# Designing a nanobody against a DUF7417 domain-containing protein

The target is a DUF7417 domain-containing protein: MSRMGELVIDMISYESGELDSDDAMDLFATLIKSGMAWTLQGDYGRTARALIDRGLIDEDGDITPLVLEVDWL

The starting nanobody, numbered sequentially along its chain: EVQLVESGGGVVQPGGSLRLSCAASGFTLSRNAAYWYRQAAGIERELIARISSKGTTVYVDSVKGRFTISRDNSENTMYLQMNSLRAEDTGLYYCAKKESSGLFQPSNKIWGQGTLVTVSS

In silico complex, binder last:
């Protein structure tokens, strides 16, 4: 399966509430790196901003070590 | 049933190396996040490293650059390569799997029995 195909499947799973938090973190890292987080529907932008504001993903879309301190990962 | 079995612990001098193994059964390791914890005497179990289902790795600062997670998908086994070991790395090392959860929703971990690493001169 292509990288774009994997992204679309993860987005569908996320929107249906079925994407595990681990995979959701990788999804949002990808969306932030590509800039898509800010152009998709508003939930994506709000969630991406929340992850960045909490320091879990940086503004370059890289997952930070702070993820090791949260109880949902 | 989900099970994780750690092995590879032992006694090593400071500066030495060890490779820990985590054999998984009851789930597919390459499709799940997996974690390494350690616990020194008298201290809470500490999460030290994470590998995502996609292979993204994250480490605590105290081990970054010295410890490396890898996986062998054909053997459903995860490894922790530990280099430049220090006395403070002494402890019981556990691998773990997370139960499924959504973003921001707390979840439980399932972990094995642990393998003992002792770093002493």
């Amino acid at each position: 399966m292509s990288r774009m195909g994997e992204l679309v499947i993860d987005m569908i799973s996320y929107e249906s509430g079925e994407l595990d938090s681990d995979d959701a973190m990788d999804l949002f890292a990808t969306l932030i790196k590509s800039g898509m987080a800010w152009t998709l529907q508003g939930d994506y932008g709000r969630t991406a901003r929340a992850l960045i504001d909490r320091g879990l993903i940086d503004e370059d879309g890289d997952i930070t070590p702070l993820v090791l301190e949260v109880d949902w990962l | 049933e989900v099970q994780l079995v750690e092995s590879g612990g032992g006694v090593v001098q400071p500066g030495g190396s060890l490779r820990l193994s985590c054999a998984a059964s009851g789930f597919t390791l390459s499709r799940n996040a997996a974690y390494w914890y350690r616990q020194a005497a008298g201290i809470e179990r500490e999460l030290i490293a994470r590998i995502s289902s996609k292979g993204t790795t994250v480490y605590v600062d105290s081990v970054k650059g010295r410890f490396t997670i890898s996986r062998d998908n054909s053997e459903n086994t995860m490894y922790l390569q530990m280099n430049s070991l220090r006395a403070e790395d002494t402890g019981l090392y556990y691998c773990a799997k997370k139960e499924s959860s959504g973003l921001f929703q707390p979840s439980n971990k399932i972990w094995g029995q642990g393998t003992l690493v002792t770093v002493s001169s």

Every structure and binding outcome here is computed rather than measured.

## 1. S52R/V58S

In the binder's CDR2, Ser52 hydrogen-bonds to target Asp26, and Val58 rests on target Pro65, Val67 and Leu68. How does S52R/V58S fare against the starting design, our first baseline?

It is predicted to fare worse. Arg52 forms salt bridges with target Asp22 and Asp26, but Ser58 finds no steady partner and the binder shifts. Either the bulk at 52 or the lost packing at 58 could be responsible.

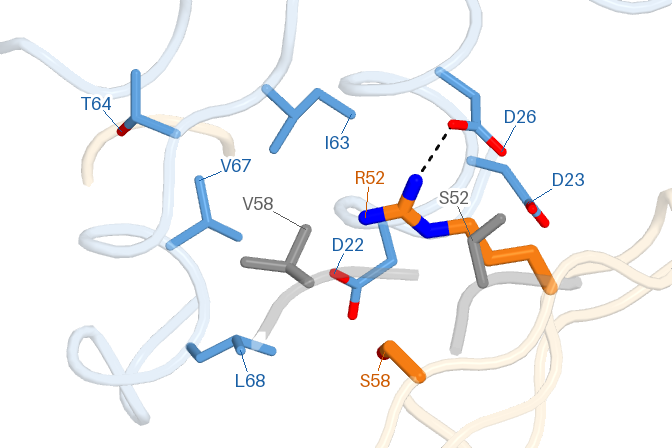
S52R/V58S near target Asp22, Asp26, Val67 and Leu68, with old side chains gray, new ones orange and target residues blue. Here and below, any dashes link polar atoms that lie close in one sampled model; the discussion ignores those that don't recur across predictions.

## 2. S52Y/K54Y

Near Ser52 and its bond to target Asp26, binder Lys54 touches that same aspartate and pairs with target Asp10. What's the verdict on S52Y/K54Y?

Unfavourable, with weaker predicted binding. Both tyrosines pack widely, but a hydrogen bond replaces the Asp10 salt bridge, and CDR3 loses contacts with target Asp71. The added surface apparently cannot repay those losses.

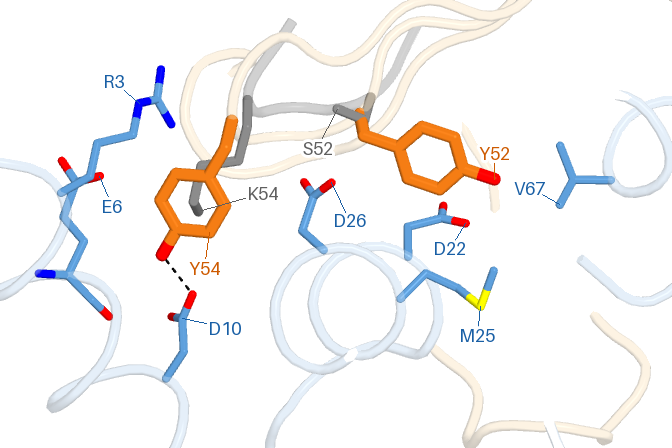
S52Y/K54Y among target Arg3, Glu6, Asp10, Asp22, Met25, Asp26 and Val67.

## 3. A33V/Y59F

Ala33 in CDR1 sits against target Asp22, while Tyr59 in CDR2 grazes target Pro65 and Leu68. What would you expect from A33V/Y59F?

Expect weaker binding. Val33 still meets Asp22 and Phe59 stays peripheral, though packing on target Val67 and Asp71 is lost elsewhere. The mutated residues' own contacts offer no clear explanation.

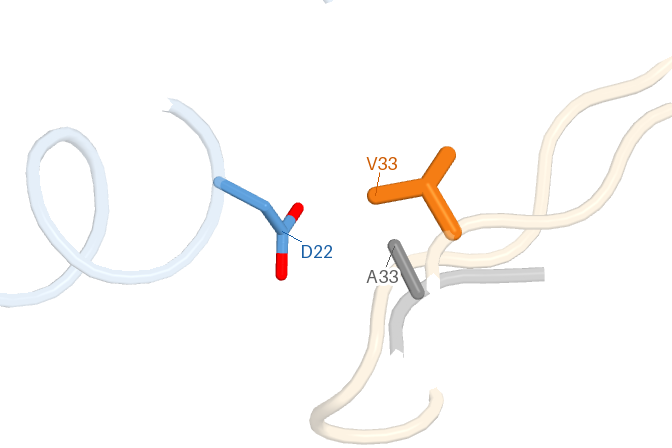
A33V beside target Asp22.

## 4. T56Y/S107R

Thr56 in CDR2 brushes target Asp26 and Ile63, and Ser107 in CDR3 shares a backbone hydrogen bond with target Asp71. What does T56Y/S107R do to affinity?

It lowers predicted affinity sharply. This candidate cannot be placed reliably on the target, so we can only suspect that one or both larger side chains lack room.

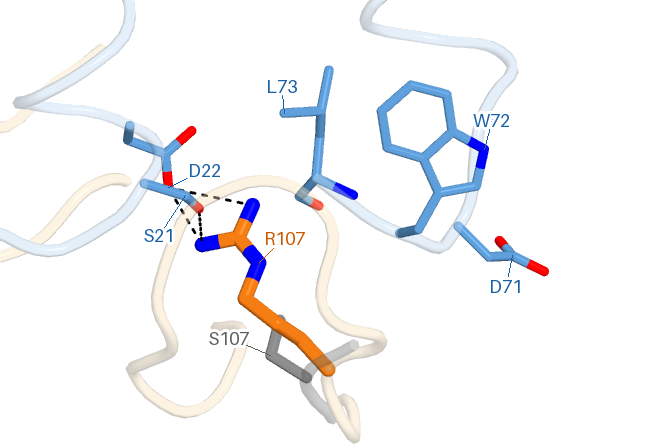
S107R with target Ser21, Asp22, Asp71, Trp72 and Leu73.

## 5. S53T/F104I

Ser53 in CDR2 hydrogen-bonds to target Asp22 and Asp23, and Phe104 in CDR3 lies against target Leu51, Arg54 and Trp72. Does S53T/F104I make the binder less effective?

Yes, according to the prediction. Thr53 keeps the bond to Asp23 alone, and Ile104 makes no lasting contact. A branched aliphatic side chain may fail to reach the surface that the ring covers.

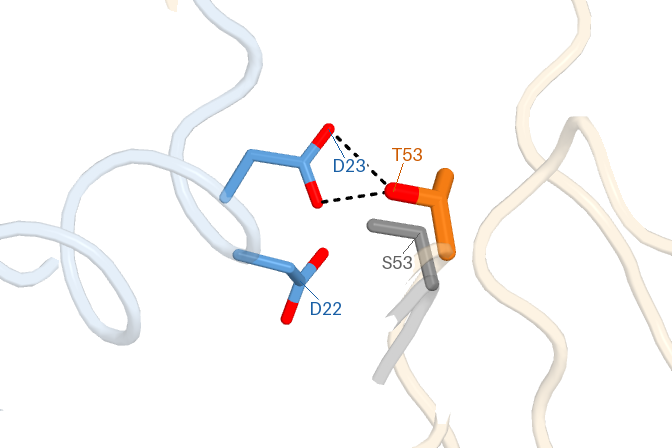
S53T beside target Asp22 and Asp23.

## 6. V58T/G102L

Binder Val58 covers target Pro65, Val67 and Leu68, while Gly102 in CDR3 skims target Leu19, Ser21 and Trp72. How does V58T/G102L compare with the baseline?

It is predicted to fare better and becomes the baseline. Thr58 keeps valine's branched shape and its partners, Leu102 lightly touches target Gly17, Leu19 and Ser21, and binder Arg50 gains contact with Leu68. These small changes do not reveal which mutation helps.

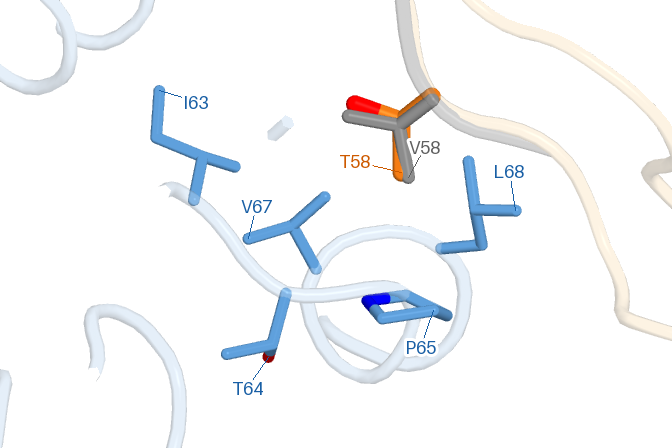
V58T against target Ile63, Thr64, Pro65, Val67 and Leu68.

## 7. S52R/L102E

Binder Ser52 still bonds to target Asp26, and Leu102 lies beside the target loop around Gly17. What's the verdict on S52R/L102E?

Strongly unfavourable, with much weaker predicted binding. Arg52 pairs with Asp26, but the binder shifts again, and Glu102 only grazes target Ser21. Arginine may be too long here, and glutamate may be repelled by target Glu18 and Asp20.

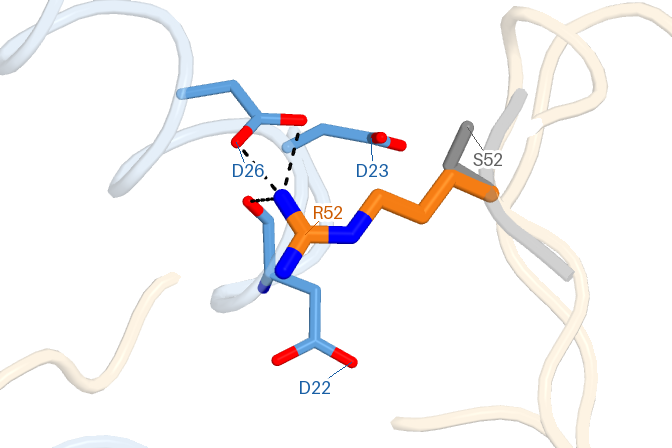
S52R near target Asp22, Asp23 and Asp26, with the old binder laid onto the new pose.

## 8. A33N/K98Y

Binder Ala33 touches target Asp22. Lys98 in CDR3 forms a salt bridge with target Asp20, hydrogen-bonds to Ser21 and leans on Leu73. What should we expect from A33N/K98Y?

Expect far weaker binding. No trustworthy arrangement of the complex emerges. Removing a well-connected positive charge from an acidic surface is a plausible cause, although Asn33 could also crowd Asp22.

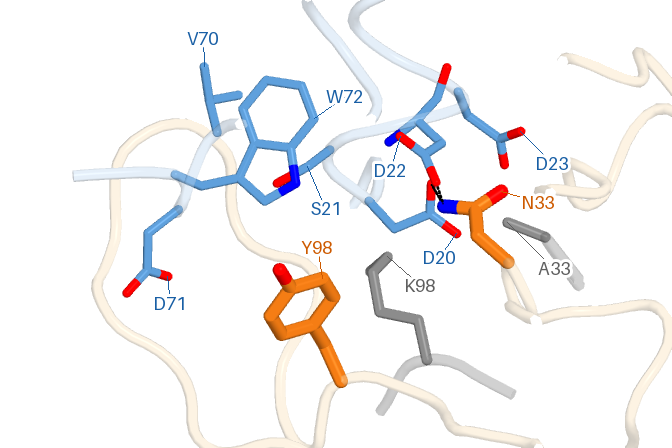
A33N/K98Y with target Asp20, Ser21, Asp22, Asp23 and Trp72.

## 9. F104H/S107T/K109R

In CDR3, Phe104 covers target Leu51, Arg54 and Trp72, while Ser107 and Lys109 bond to the target backbone at Asp71 and Leu73. What does F104H/S107T/K109R do to affinity?

Computed affinity falls steeply. Arg109 gains a salt bridge with Asp71, but both backbone bonds go, and His104 and Thr107 hardly reach the target. Histidine may be too polar to replace phenylalanine.

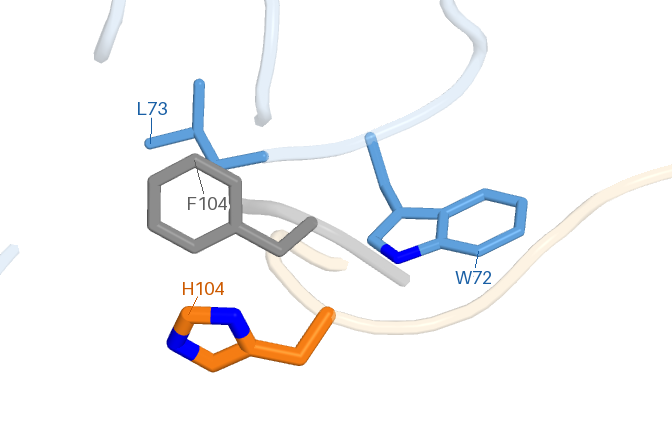
F104H near target Trp72 and Leu73, with the old binder laid onto the new pose.

## 10. S52T/S101A

Binder Ser52 bonds to target Asp26, and Ser101 in CDR3 holds target Asp20 and Ser21, mostly through its backbone. Does S52T/S101A make the binder less effective?

No, it is predicted to be more effective, and both mutations join the baseline. Thr52 keeps its hydrogen bond and adds packing on Asp26, Ala101 preserves the backbone bonds, and binder Lys98 gains a salt bridge with target Asp22. Threonine plausibly fills a little space without displacing anything, while the hydroxyl at 101 seems dispensable.

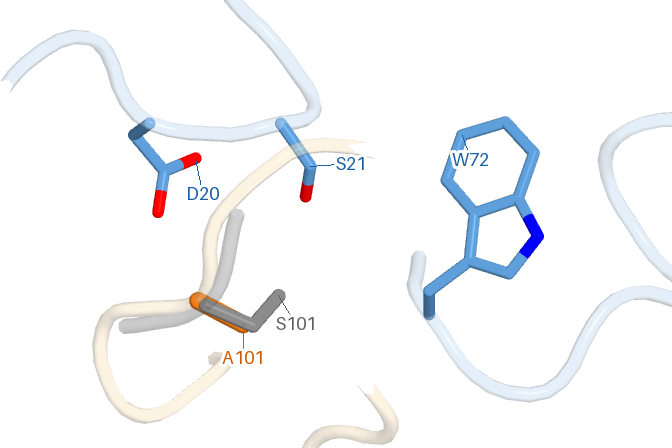
S101A beside target Asp20, Ser21 and Trp72.

## 11. Y35H/S53R/S100G

Tyr35 in CDR1 now bonds to target Asp22 and touches Leu73. Binder Ser53 bonds to target Asp23, and Ser100 in CDR3 just reaches target Asp20. How does Y35H/S53R/S100G fare?

Better, in the prediction, so all three are carried forward. His35 keeps tyrosine's contacts, Gly100 has no steady partner, and Arg53 forms salt bridges with target Asp10 and Asp23. That charge pairing may outweigh the hydrogen bonds lost along CDR3, though it is not tested alone.

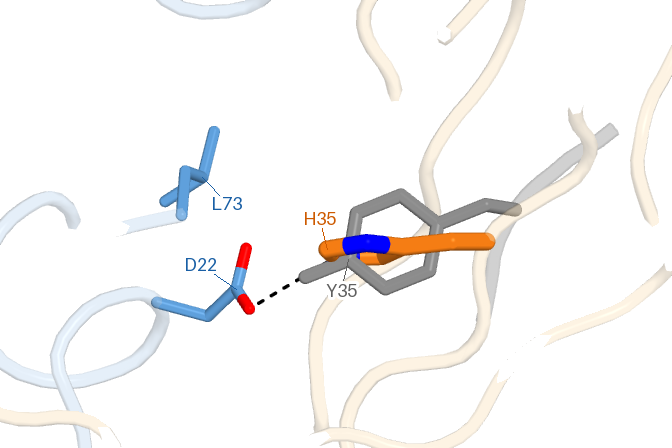
Y35H with target Asp22 and Leu73.

## 12. H35Y/A101G

Binder His35 contacts target Asp22 and Leu73, and Ala101 bonds backbone to backbone with target Ser21. What's the verdict on H35Y/A101G?

Neutral: predicted binding is about unchanged, and the baseline stays. Tyr35 and Gly101 reproduce those contacts, probably because either polar ring can serve at 35 and a backbone bond needs no side chain.

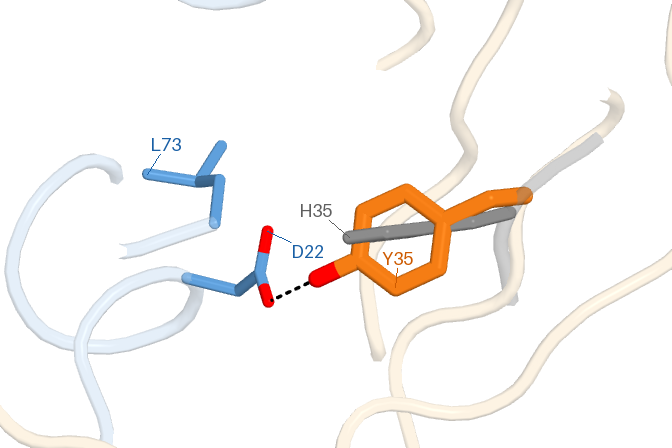
H35Y with target Asp22 and Leu73.

## 13. T58V/L102G

Binder Thr58 now rests on target Leu68, and Leu102 on target Gly17 and Glu18. What would you expect if T58V/L102G restored the original residues?

Expect much weaker binding. Val58 actually touches more target residues, but Gly102 gives up the loop packing, and binder His35 and Arg50 lose target Leu73. Thr58, Leu102 or both may help seat the rest of the interface.

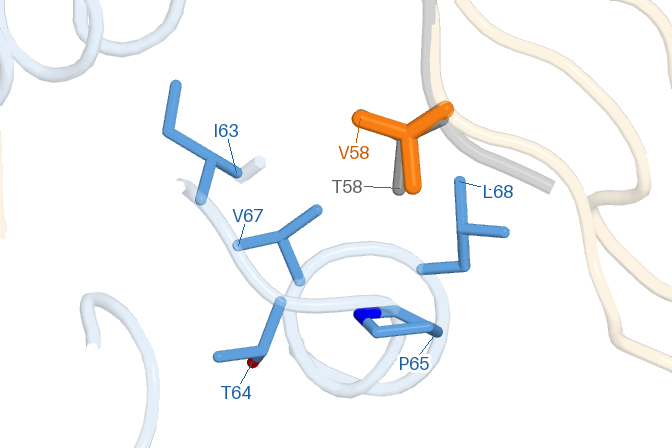
T58V against target Ile63, Pro65, Val67 and Leu68.

## 14. H35Y/T58V/Q105E

Binder His35 meets target Asp22 and Leu73, Thr58 meets target Leu68, and Gln105 in CDR3 skims target Trp72. What does H35Y/T58V/Q105E do to affinity?

It lowers modelled affinity greatly. Tyr35 and Glu105 keep the old contacts and Val58 adds target Pro65 and Val67, but binder Arg50 again loses Leu73. Since Tyr35 is tolerated in candidate 12, suspicion falls on valine or on the negative charge brought to an acidic target.

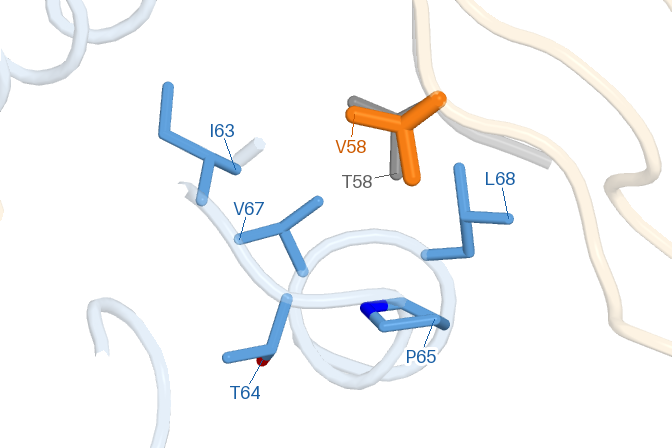
T58V beside target Thr64, Pro65, Val67 and Leu68.

## 15. R53V/A101L

Binder Arg53 pairs with target Asp10 and Asp23, while Ala101 holds the backbone of target Ser21. Does R53V/A101L make the binder less effective?

Yes, predicted binding weakens. Leu101 keeps the backbone bond and adds contact with target Asp20. Val53 still touches Asp23 but cannot form either salt bridge, which is the likelier cost.

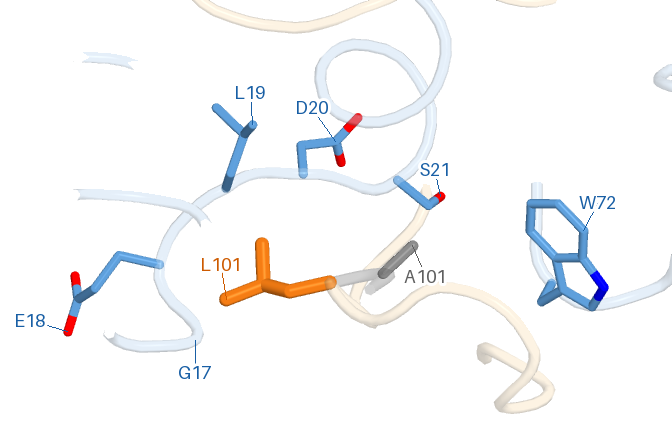
A101L beside target Gly17 through Ser21 and Trp72.

## 16. H35Y/F104M

Binder His35 contacts target Asp22 and Leu73, and Phe104 now spans target Thr47, Leu51 and Trp72. How does H35Y/F104M compare with the baseline?

It is computed to fare worse. Tyr35 retains only Asp22, Met104 retains only Trp72, and binder Lys98 loses its salt bridge with target Asp20. A flexible chain seems a poor substitute for the flat ring at 104.

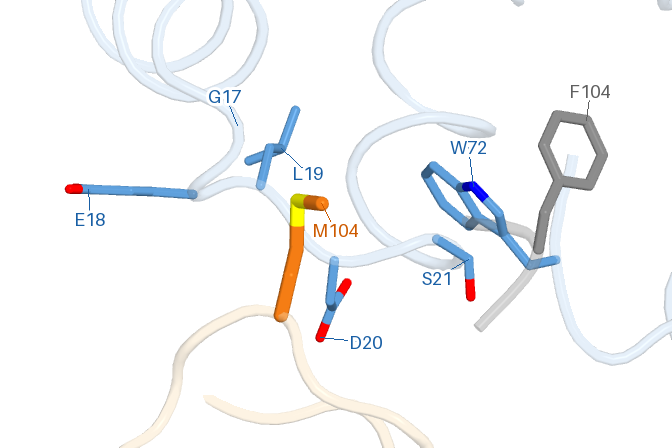
F104M near target Gly17 through Ser21 and Trp72, with the old binder laid onto the new pose.

## 17. L103I/P106H

In CDR3, Leu103 nestles among target Ala24, Met25, Phe28 and Trp72, and Pro106 touches target Asp71. What's the verdict on L103I/P106H?

Neutral, with similar predicted binding, so the baseline holds. Ile103 meets target Ala24, Leu51 and Trp72, while His106 makes only glancing contact. This hydrophobic patch apparently accepts another nonpolar side chain of the same size.

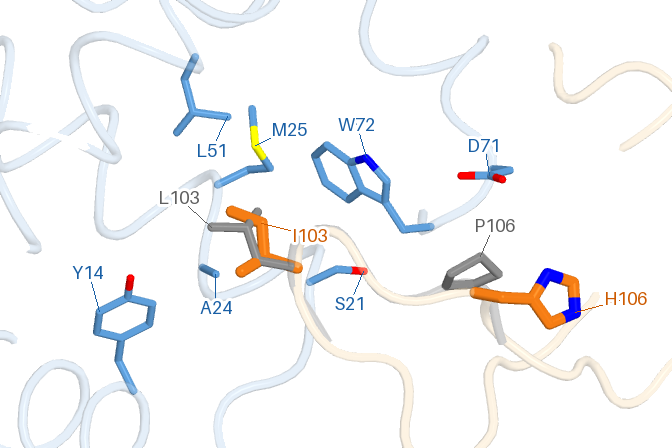
L103I/P106H among target Ala24, Met25, Leu51, Asp71 and Trp72.

## 18. L103T/F104L

Together, binder Leu103 and Phe104 cover target Ala24, Met25, Phe28, Thr47, Leu51 and Trp72. What would you expect from L103T/F104L?

Expect a large loss of binding. The modelled complex is too uncertain to show new contacts. Shrinking both residues and making one polar probably removes too much hydrophobic surface.

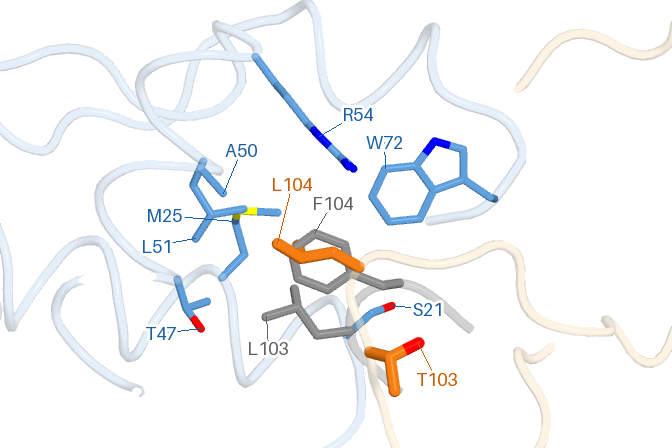
L103T/F104L with target Met25, Thr47, Leu51, Arg54 and Trp72.

## 19. T58V/A101G

Binder Thr58 lies on target Leu68, and Ala101 bonds to the backbone of target Ser21. What does T58V/A101G do to affinity?

Predicted affinity drops sharply. Gly101 keeps its bond and Val58 adds target Pro65 and Val67, but contacts with target Leu73 and Thr47 are lost elsewhere. Gly101 is tolerated in candidate 12, whereas every return to Val58 does badly, so valine is the likely cause. Its own contacts do not explain why.

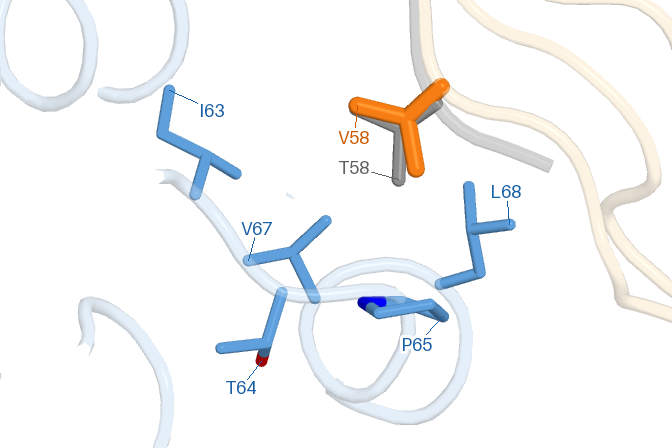
T58V with target Ile63, Thr64, Pro65, Val67 and Leu68.

## What does this target want from a binder?

The best design is candidate 11, which carries Y35H/S52T/S53R/V58T/S100G/S101A/G102L and is predicted to bind far better than the start.

Its sequence: EVQLVESGGGVVQPGGSLRLSCAASGFTLSRNAAHWYRQAAGIERELIARITRKGTTTYVDSVKGRFTISRDNSENTMYLQMNSLRAEDTGLYYCAKKEGALLFQPSNKIWGQGTLVTVSS

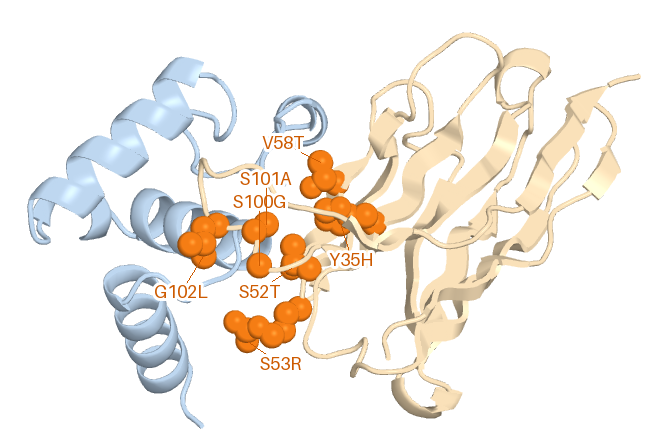
The final complex, with the target pale blue, the binder pale orange and side chains that differ from the start as orange spheres.

The predictions favor positive charge facing the target's aspartates: binder Arg50, Arg53, Lys54 and Lys98 between them pair with target Asp10, Asp20, Asp22 and Asp23. They also favor a hydrophobic CDR3 anchor around target Trp72, with leucine or isoleucine at 103 and phenylalanine at 104.

Around these binder positions, the preferred designs have threonine at 52 for target Asp26, threonine at 58 for target Leu68, and leucine at 102 for target Gly17 and Glu18. Histidine or tyrosine serves at 35, alanine stays at 33, and a small residue suffices at 101, where the backbone does the bonding. Because the mutations come in groups, these individual preferences remain inferences.

The predictions argue against bulky residues at 52, a return to valine at 58, replacing Phe104, removing the positive charges at 53, 54 or 98, and adding glutamate at 102 or 105.